# Side-chain changes in a nanobody designed against a Fusobacterium DUF2262 protein

The target is a DUF2262 domain-containing protein from Fusobacterium, possibly represented here by a single domain. The site combines helices bearing acidic and aliphatic residues with neighbouring loops and strands that contribute several aromatic side chains.

Target sequence: MENVKFFPDYKDVFIDEKLKYYFKPICTIGDYHFLTIDGIFCIKSYKFSENYYFGFKLKNGKYEFLGNIDCFGKNDVERLYEILERDFEENKKYYLDKKIKIANYVENILNKIEGIIFEEEQDLEYYIESFYCYNMAKYYYELKEKVVSVKALTENYGITPEDELLIDKEELKNCLGDFFVNIEDELELTPAPTEDMCVMGIEIIPFTMWGEIIGLLYDEKEDIIYLREQHS

Starting nanobody (VHH): QVQLVESGGGLVQPGGSLRLSCAASGSWSRIARVGWYRQAPGEQRESVASMMKYGRTKYADSVKGRFTISRDNAKNTVALQMNSLKPEDTAVYYCHAQEPRRPGYIHYWGQGTQVTVSS

Folding the sequences together gives this model.
Amino acid sequence: MENVKFFPDYKDVFIDEKLKYYFKPICTIGDYHFLTIDGIFCIKSYKFSENYYFGFKLKNGKYEFLGNIDCFGKNDVERLYEILERDFEENKKYYLDKKIKIANYVENILNKIEGIIFEEEQDLEYYIESFYCYNMAKYYYELKEKVVSVKALTENYGITPEDELLIDKEELKNCLGDFFVNIEDELELTPAPTEDMCVMGIEIIPFTMWGEIIGLLYDEKEDIIYLREQHS
Amino acid sequence: QVQLVESGGGLVQPGGSLRLSCAASGSWSRIARVGWYRQAPGEQRESVASMMKYGRTKYADSVKGRFTISRDNAKNTVALQMNSLKPEDTAVYYCHAQEPRRPGYIHYWGQGTQVTVSS
């Protein structure tokens, strides 16, 4: 994959840098940024942000979000993110060196935070878990140029970094080495809603969820990129 | 898929104790929340106790200090220890689990077990 850039800096992906609280850049292929919302749910519908379709314009290599952030609800995501980011920047080397397991990380963060309001506490834990998984994988990539899951980094899984569930190795072979980014014509994608939209996609097993495919649909008439997450 | 089966209900005198158990078939690794709900006749089903994936617990005010939720990962079971039972605890108790899935959570329910607190 000559044109794949893993874990691009959010400043190179988004015009509005606050989108980093909600969208996690996984990779860039050519001019297209593949994002996940692993860790958060789309719970309200707005134009360009409903049913897990998120519309963007590409301007000078960066995405302008056309939807409404309120689609993710009233959870204290922004404030939580700032706490998590500060903690991670201070402790990331320690987390990697000591192989801090996901469960221990989440418990430690939960004991430190006060006044963070999520409508459902399991969503709070999900956001915290997903933040760790993403940022540890990104940090390790920056050090070693390998995409490795947090479970592999912290739980001593053999040669191939995989979560605790055995994944079909065929799905894993298409990412860098043995990891789970599958970028190819043979991916089984849900057809586009109209013939005017092109479909391109990667298959990523999200860090905390299973069987998700990140796809991009391009509407040539409106010049709009839609991020679509689908279950495989 | 997860299938849930409750056991341990029955008739008990006020001040007594019961232990409910919920056995799961299938994988627990993706479950974000497990817990117990109850429903008395003519009332809405209400949350009694829950345990999040990483062990944090939450209790209804009416049972706090009397009920304890626990999990046995080796047996894939969730239990509710109910002490100092009161007549108002009489209800059908349901085991509940949530699995994260877009657009939200899949909810799994057991068939329920009757708890009756009566003199």

All structures and binding outcomes described here are predictions, unsupported by experimental measurement. Residues are numbered sequentially along each chain, without an antibody scheme. Every change is made in the binder, and each variant is compared with its parent, the best design so far.

## G104M

G104M makes predicted binding much weaker. In CDR3, Gly104 only grazes target Phe41, and with methionine the nanobody has no reliable placement. The starting loop may need glycine's flexibility or lack room for a side chain.

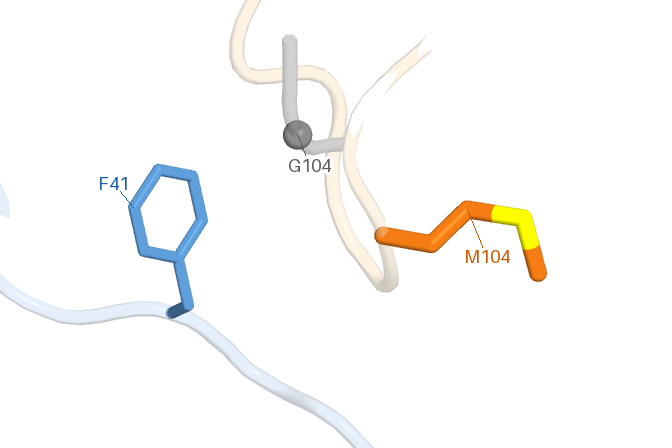
G104M near target Phe41, with the old side chain gray, the new one orange and target residues blue. Dashes in these pictures mark polar contacts in a single prediction; only those that persist from model to model count as bonds in the text.

## R30W, R56K and R102P

Together, R30W, R56K and R102P improve predicted binding, and this variant becomes the parent. Like the arginines they replace, Trp30 in CDR1 rests against target Trp210 and Lys56 in CDR2 pairs with target Glu121, although contact with target Leu110 is lost.

In CDR3, Arg102 forms salt bridges with target Glu212 and Glu229, whereas Pro102 nestles among target Ile37, Asp38, Phe41 and Tyr126. Nearby, binder Pro100 gains contact with target Tyr126, and binder Pro103 forms a main-chain hydrogen bond with target Cys42. Proline may stiffen the loop in a complementary shape, but this variant cannot apportion credit among the changes.

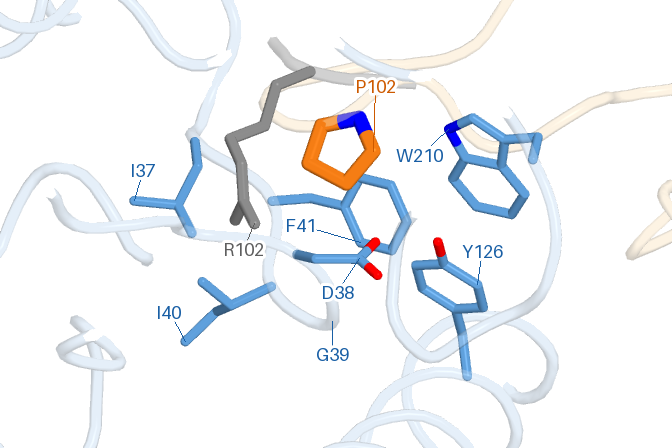
R102P near target Ile37, Asp38, Phe41 and Tyr126, with the old binder laid onto the new pose.

## W30L

W30L is expected to help and is carried forward. Leucine, like tryptophan, lies against target Trp210. Elsewhere, binder Tyr54 gains contacts with target Glu107 and Leu110, and the backbone of binder Lys53 hydrogen-bonds to target Glu125. The smaller side chain may let CDR2 settle closer to the helices.

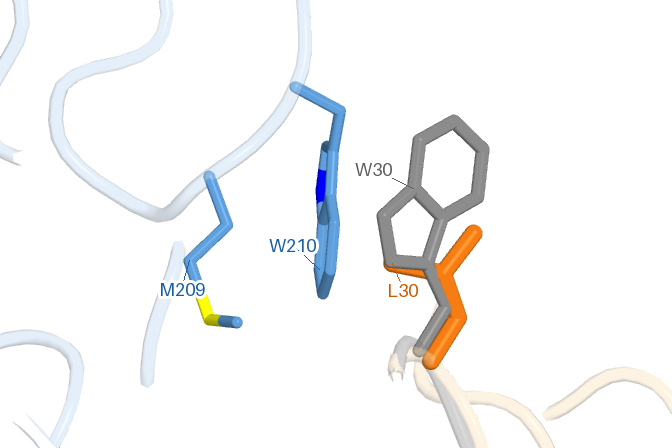
W30L beside target Met209 and Trp210.

## P102Y

With P102Y, predicted affinity is far lower. The parent's Pro102 fits against target Ile37, Asp38, Phe41 and Tyr126, but the variant yields no convincing complex. Tyrosine may be too bulky here, and it also removes proline's backbone constraint.

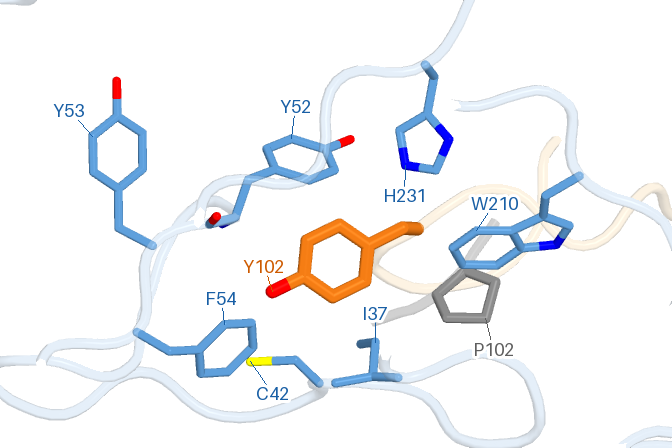
P102Y among target Ile37, Tyr52, Phe54 and Trp210.

## Y54G and P103A

The pair Y54G and P103A is predicted to be very harmful. In the parent, Tyr54 lies across target Ala103, Val106, Glu107 and Leu110 and hydrogen-bonds to target Glu129, while Pro103 meets target Ile37, Cys42 and Tyr53. The variant cannot be placed with confidence. Both changes remove packing surface, so either could be responsible.

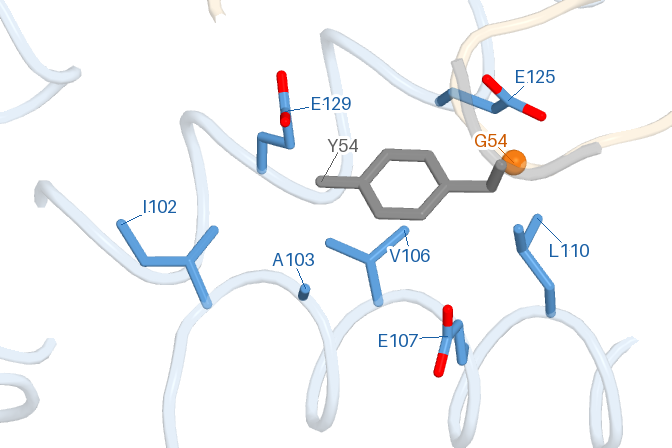
Y54G, overlaid on the parent's pose, near target Val106, Leu110 and Glu129.

## P102L

P102L greatly reduces predicted binding. Proline's fit around target Ile37 and Phe41 gives way to an uncertain binding mode. Since leucine is also nonpolar, hydrophobicity alone seems insufficient, and the ring's compactness or rigidity probably matters.

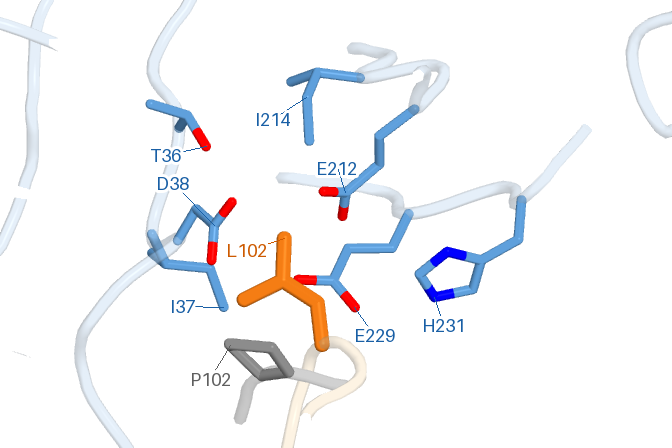
P102L, overlaid on the parent's pose, near target Ile37, Asp38 and Glu229.

## L30Y, R33Y and Y54N

Combining L30Y, R33Y and Y54N leaves predicted binding far weaker, with no dependable pose. In the parent, Leu30 touches target Trp210, and Arg33 forms a salt bridge with target Glu120. The changes add bulk at the first position, remove the charge at the second and take the Tyr54 ring away from the target helices. Their effects cannot be separated.

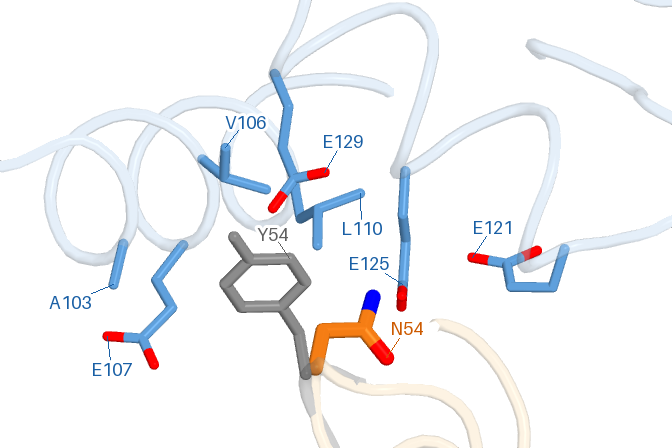
Y54N, overlaid on the parent's pose, near target Val106, Glu125 and Glu129.

## L30G, K56H and P103K

L30G, K56H and P103K together are expected to hurt badly, and the modelled complex is unreliable. Glycine removes the side chain that meets target Trp210, and histidine, being mostly neutral, is a poor substitute in the salt bridge with target Glu121. Lysine puts a flexible, charged residue where proline sits against target Ile37 and Cys42. Any of these could contribute.

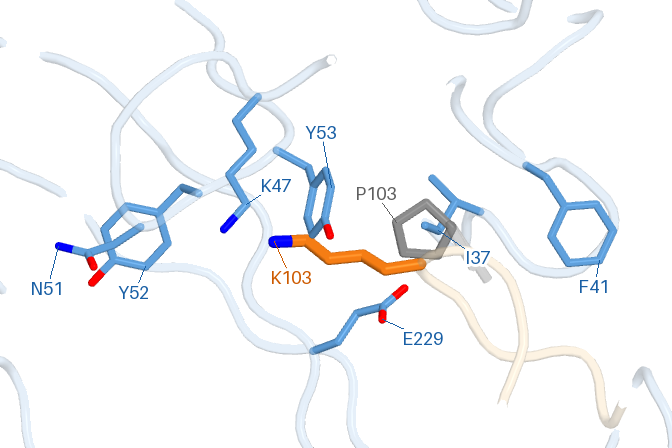
P103K, overlaid on the parent's pose, near target Ile37, Tyr52 and Tyr53.

## R101K

Predicted affinity is much lower with R101K. Binder Arg101 lies against target His231, which lysine scarcely reaches, and binder Tyr54 loses contact with target Leu110. Because the charge is conserved, arginine's longer reach or flat guanidinium group is probably what counts.

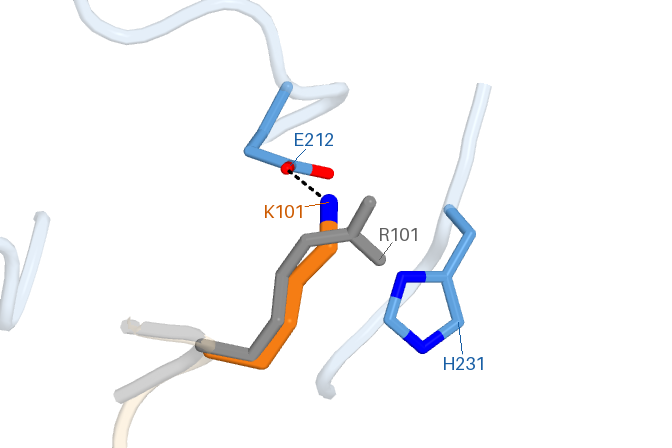
R101K near target Glu212 and His231.

## L30R and R101K

Pairing L30R with R101K sharply reduces predicted binding. Arg30 keeps leucine's contact with target Trp210, and Lys101 now meets both target Trp210 and His231. However, CDR2 loses the contacts with target Glu107, Leu110 and Glu125 that it gained with W30L. Restoring contact with the histidine therefore does not rescue this lysine variant.

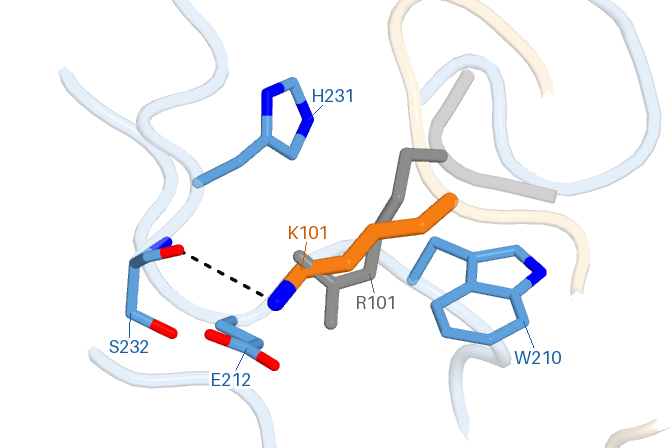
R101K with target Trp210, Glu212, His231 and Ser232.

## M52N, K56R and I106L

The set M52N, K56R and I106L is predicted to be highly harmful, and no trustworthy pose emerges. In the parent, Met52 lies along target Glu121, Gln122 and Glu125, Lys56 pairs with target Glu121, and Ile106 makes no lasting contact. Disturbing two neighbours of the same glutamate could be costly, but the contacts do not identify the cause.

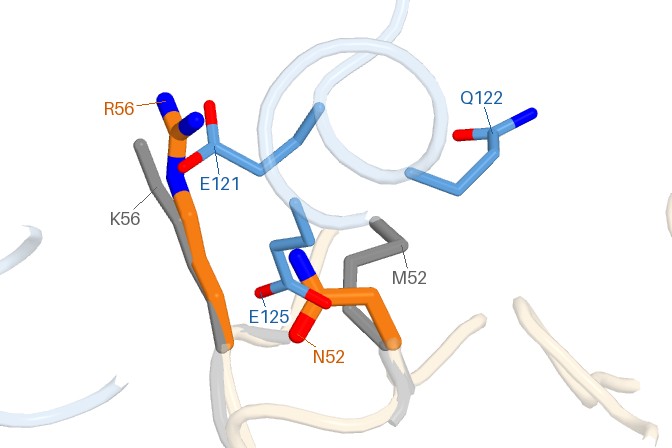
K56R and M52N, overlaid on the parent's pose, near target Glu121, Gln122 and Glu125.

## M52S and G104M

With M52S and G104M, predicted binding is stronger, and both pass into the new parent. Ser52 replaces methionine's packing with a hydrogen bond to target Glu125, while Met104 reaches target Tyr52, which glycine does not. Charge pairs also rearrange: binder Arg33 switches from target Glu120 to Glu121, binder Lys58 picks up target Glu120, and binder Lys56 loses its salt bridge.

G104M alone is predicted to be very harmful in the starting design, so its effect appears to depend on context. Ser52 or the earlier changes may allow methionine to fit.

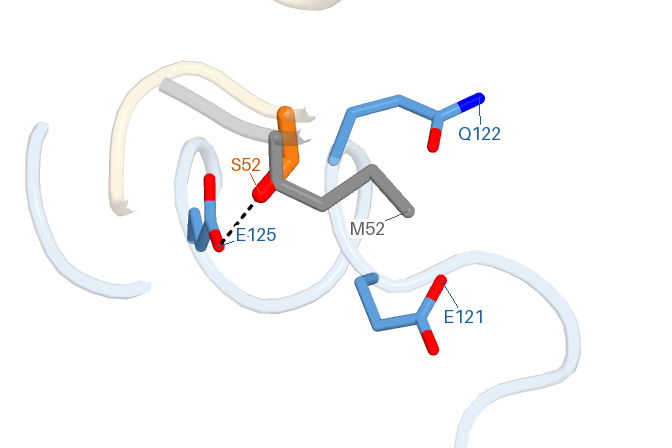
M52S beside target Glu121, Gln122 and Glu125.

## K53R and M104V

K53R with M104V lowers predicted affinity. Arg53 preserves lysine's salt bridge to target Glu129 and backbone hydrogen bond to target Glu125, and Val104 still touches target Tyr52. Binder Pro100 even gains contact with target Trp210, so the contacts leave the decline unexplained.

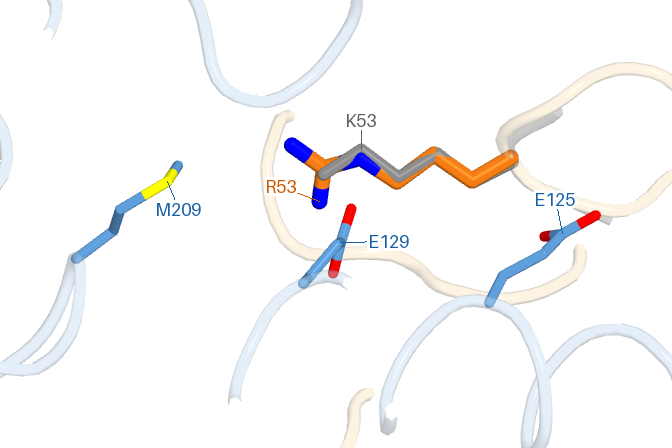
K53R near target Glu125, Glu129 and Met209.

## P102R

P102R is expected to hurt. Arginine forms salt bridges with target Asp38 and Glu229 but gives up proline's contacts with target Phe41 and Tyr126, and binder Pro103 loses target Phe54. This isolated reversal suggests that proline's fit is worth more than the charge pairs, which may offer partial compensation.

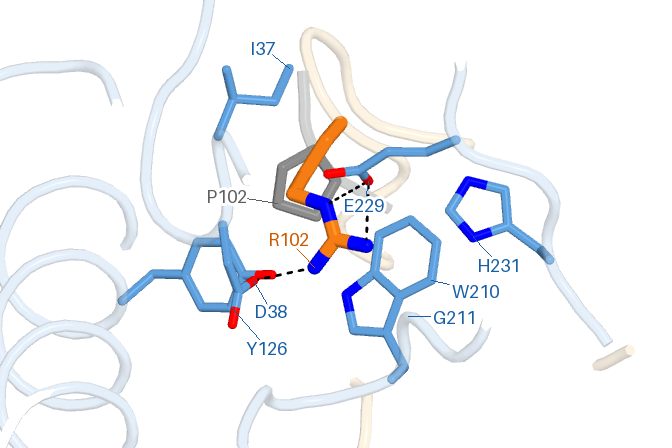
P102R among target Ile37, Asp38, Tyr126 and Glu229.

## L30P and Y54L

Predicted binding is far weaker after L30P and Y54L. In this parent Leu30 has no persistent contact, and Pro30 only brushes target Trp210. Leu54 retains part of tyrosine's helical packing but loses target Leu110 and the hydrogen bond to target Glu129. Binder Lys53, Lys58 and Tyr105 also lose contacts, suggesting a wider loosening to which either change may contribute.

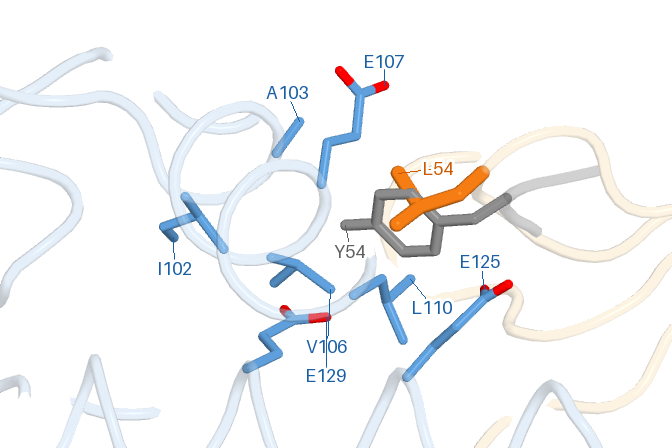
Y54L near target Ala103, Val106, Leu110 and Glu129.

## A32Q and Y54L

A32Q with Y54L greatly lowers predicted affinity. Gln32 keeps alanine's contact with target Gln122 and adds target Tyr126, while binder Arg101 gains a salt bridge with target Glu212. Leu54, however, lacks tyrosine's contacts with target Ala103, Leu110 and Glu129. Y54L is the likely liability shared with the previous variant, although it is never tested alone.

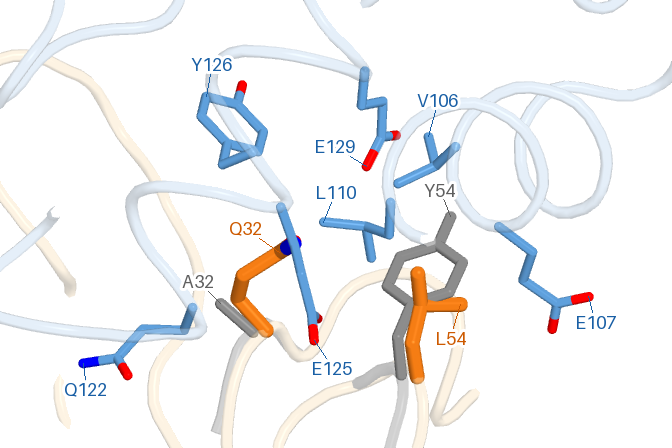
Y54L and A32Q near target Val106, Gln122, Tyr126 and Glu129.

## The resulting design

The best design overall is the variant that introduces M52S and G104M. It differs from the start by R30L, M52S, R56K, R102P and G104M, with much stronger predicted binding and a confidently modelled interface.

Final sequence: QVQLVESGGGLVQPGGSLRLSCAASGSWSLIARVGWYRQAPGEQRESVASMSKYGKTKYADSVKGRFTISRDNAKNTVALQMNSLKPEDTAVYYCHAQEPRPPMYIHYWGQGTQVTVSS

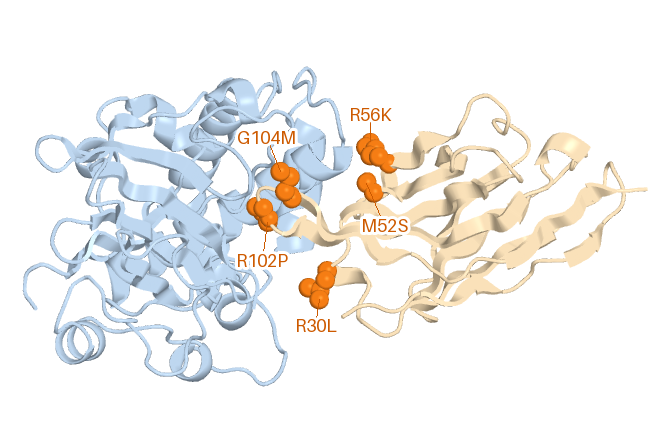
The final complex, with the target pale blue, the binder pale orange and side chains that differ from the start as orange spheres.

## What the target asks of a binder

Against the helices, the predictions favor an aromatic residue surrounded by polar and basic partners. Binder Tyr54 covers the aliphatic patch and hydrogen-bonds to target Glu129, and every variant replacing it has much weaker predicted binding, though each carries other changes. Binder Arg33, Lys53 and Lys58 pair with target glutamates, while the small Ser52 hydrogen-bonds to target Glu125.

In CDR3, they favor arginine at 101 against target His231 and compact prolines at 100, 102 and 103 against the aromatic surface, with the clearest evidence for Pro102. Binder Gln98 and Tyr105 add hydrogen bonds to target Gln122 and Asp123, respectively. Methionine at 104 suits target Tyr52 in the final context, and in CDR1 leucine is preferred to tryptophan at 30.

The predictions argue against lysine at binder position 101, against tyrosine, leucine or arginine at 102, and probably against removing the rings at 54 and 103. Neither a conserved charge nor an added salt bridge should be assumed to replace a close fit.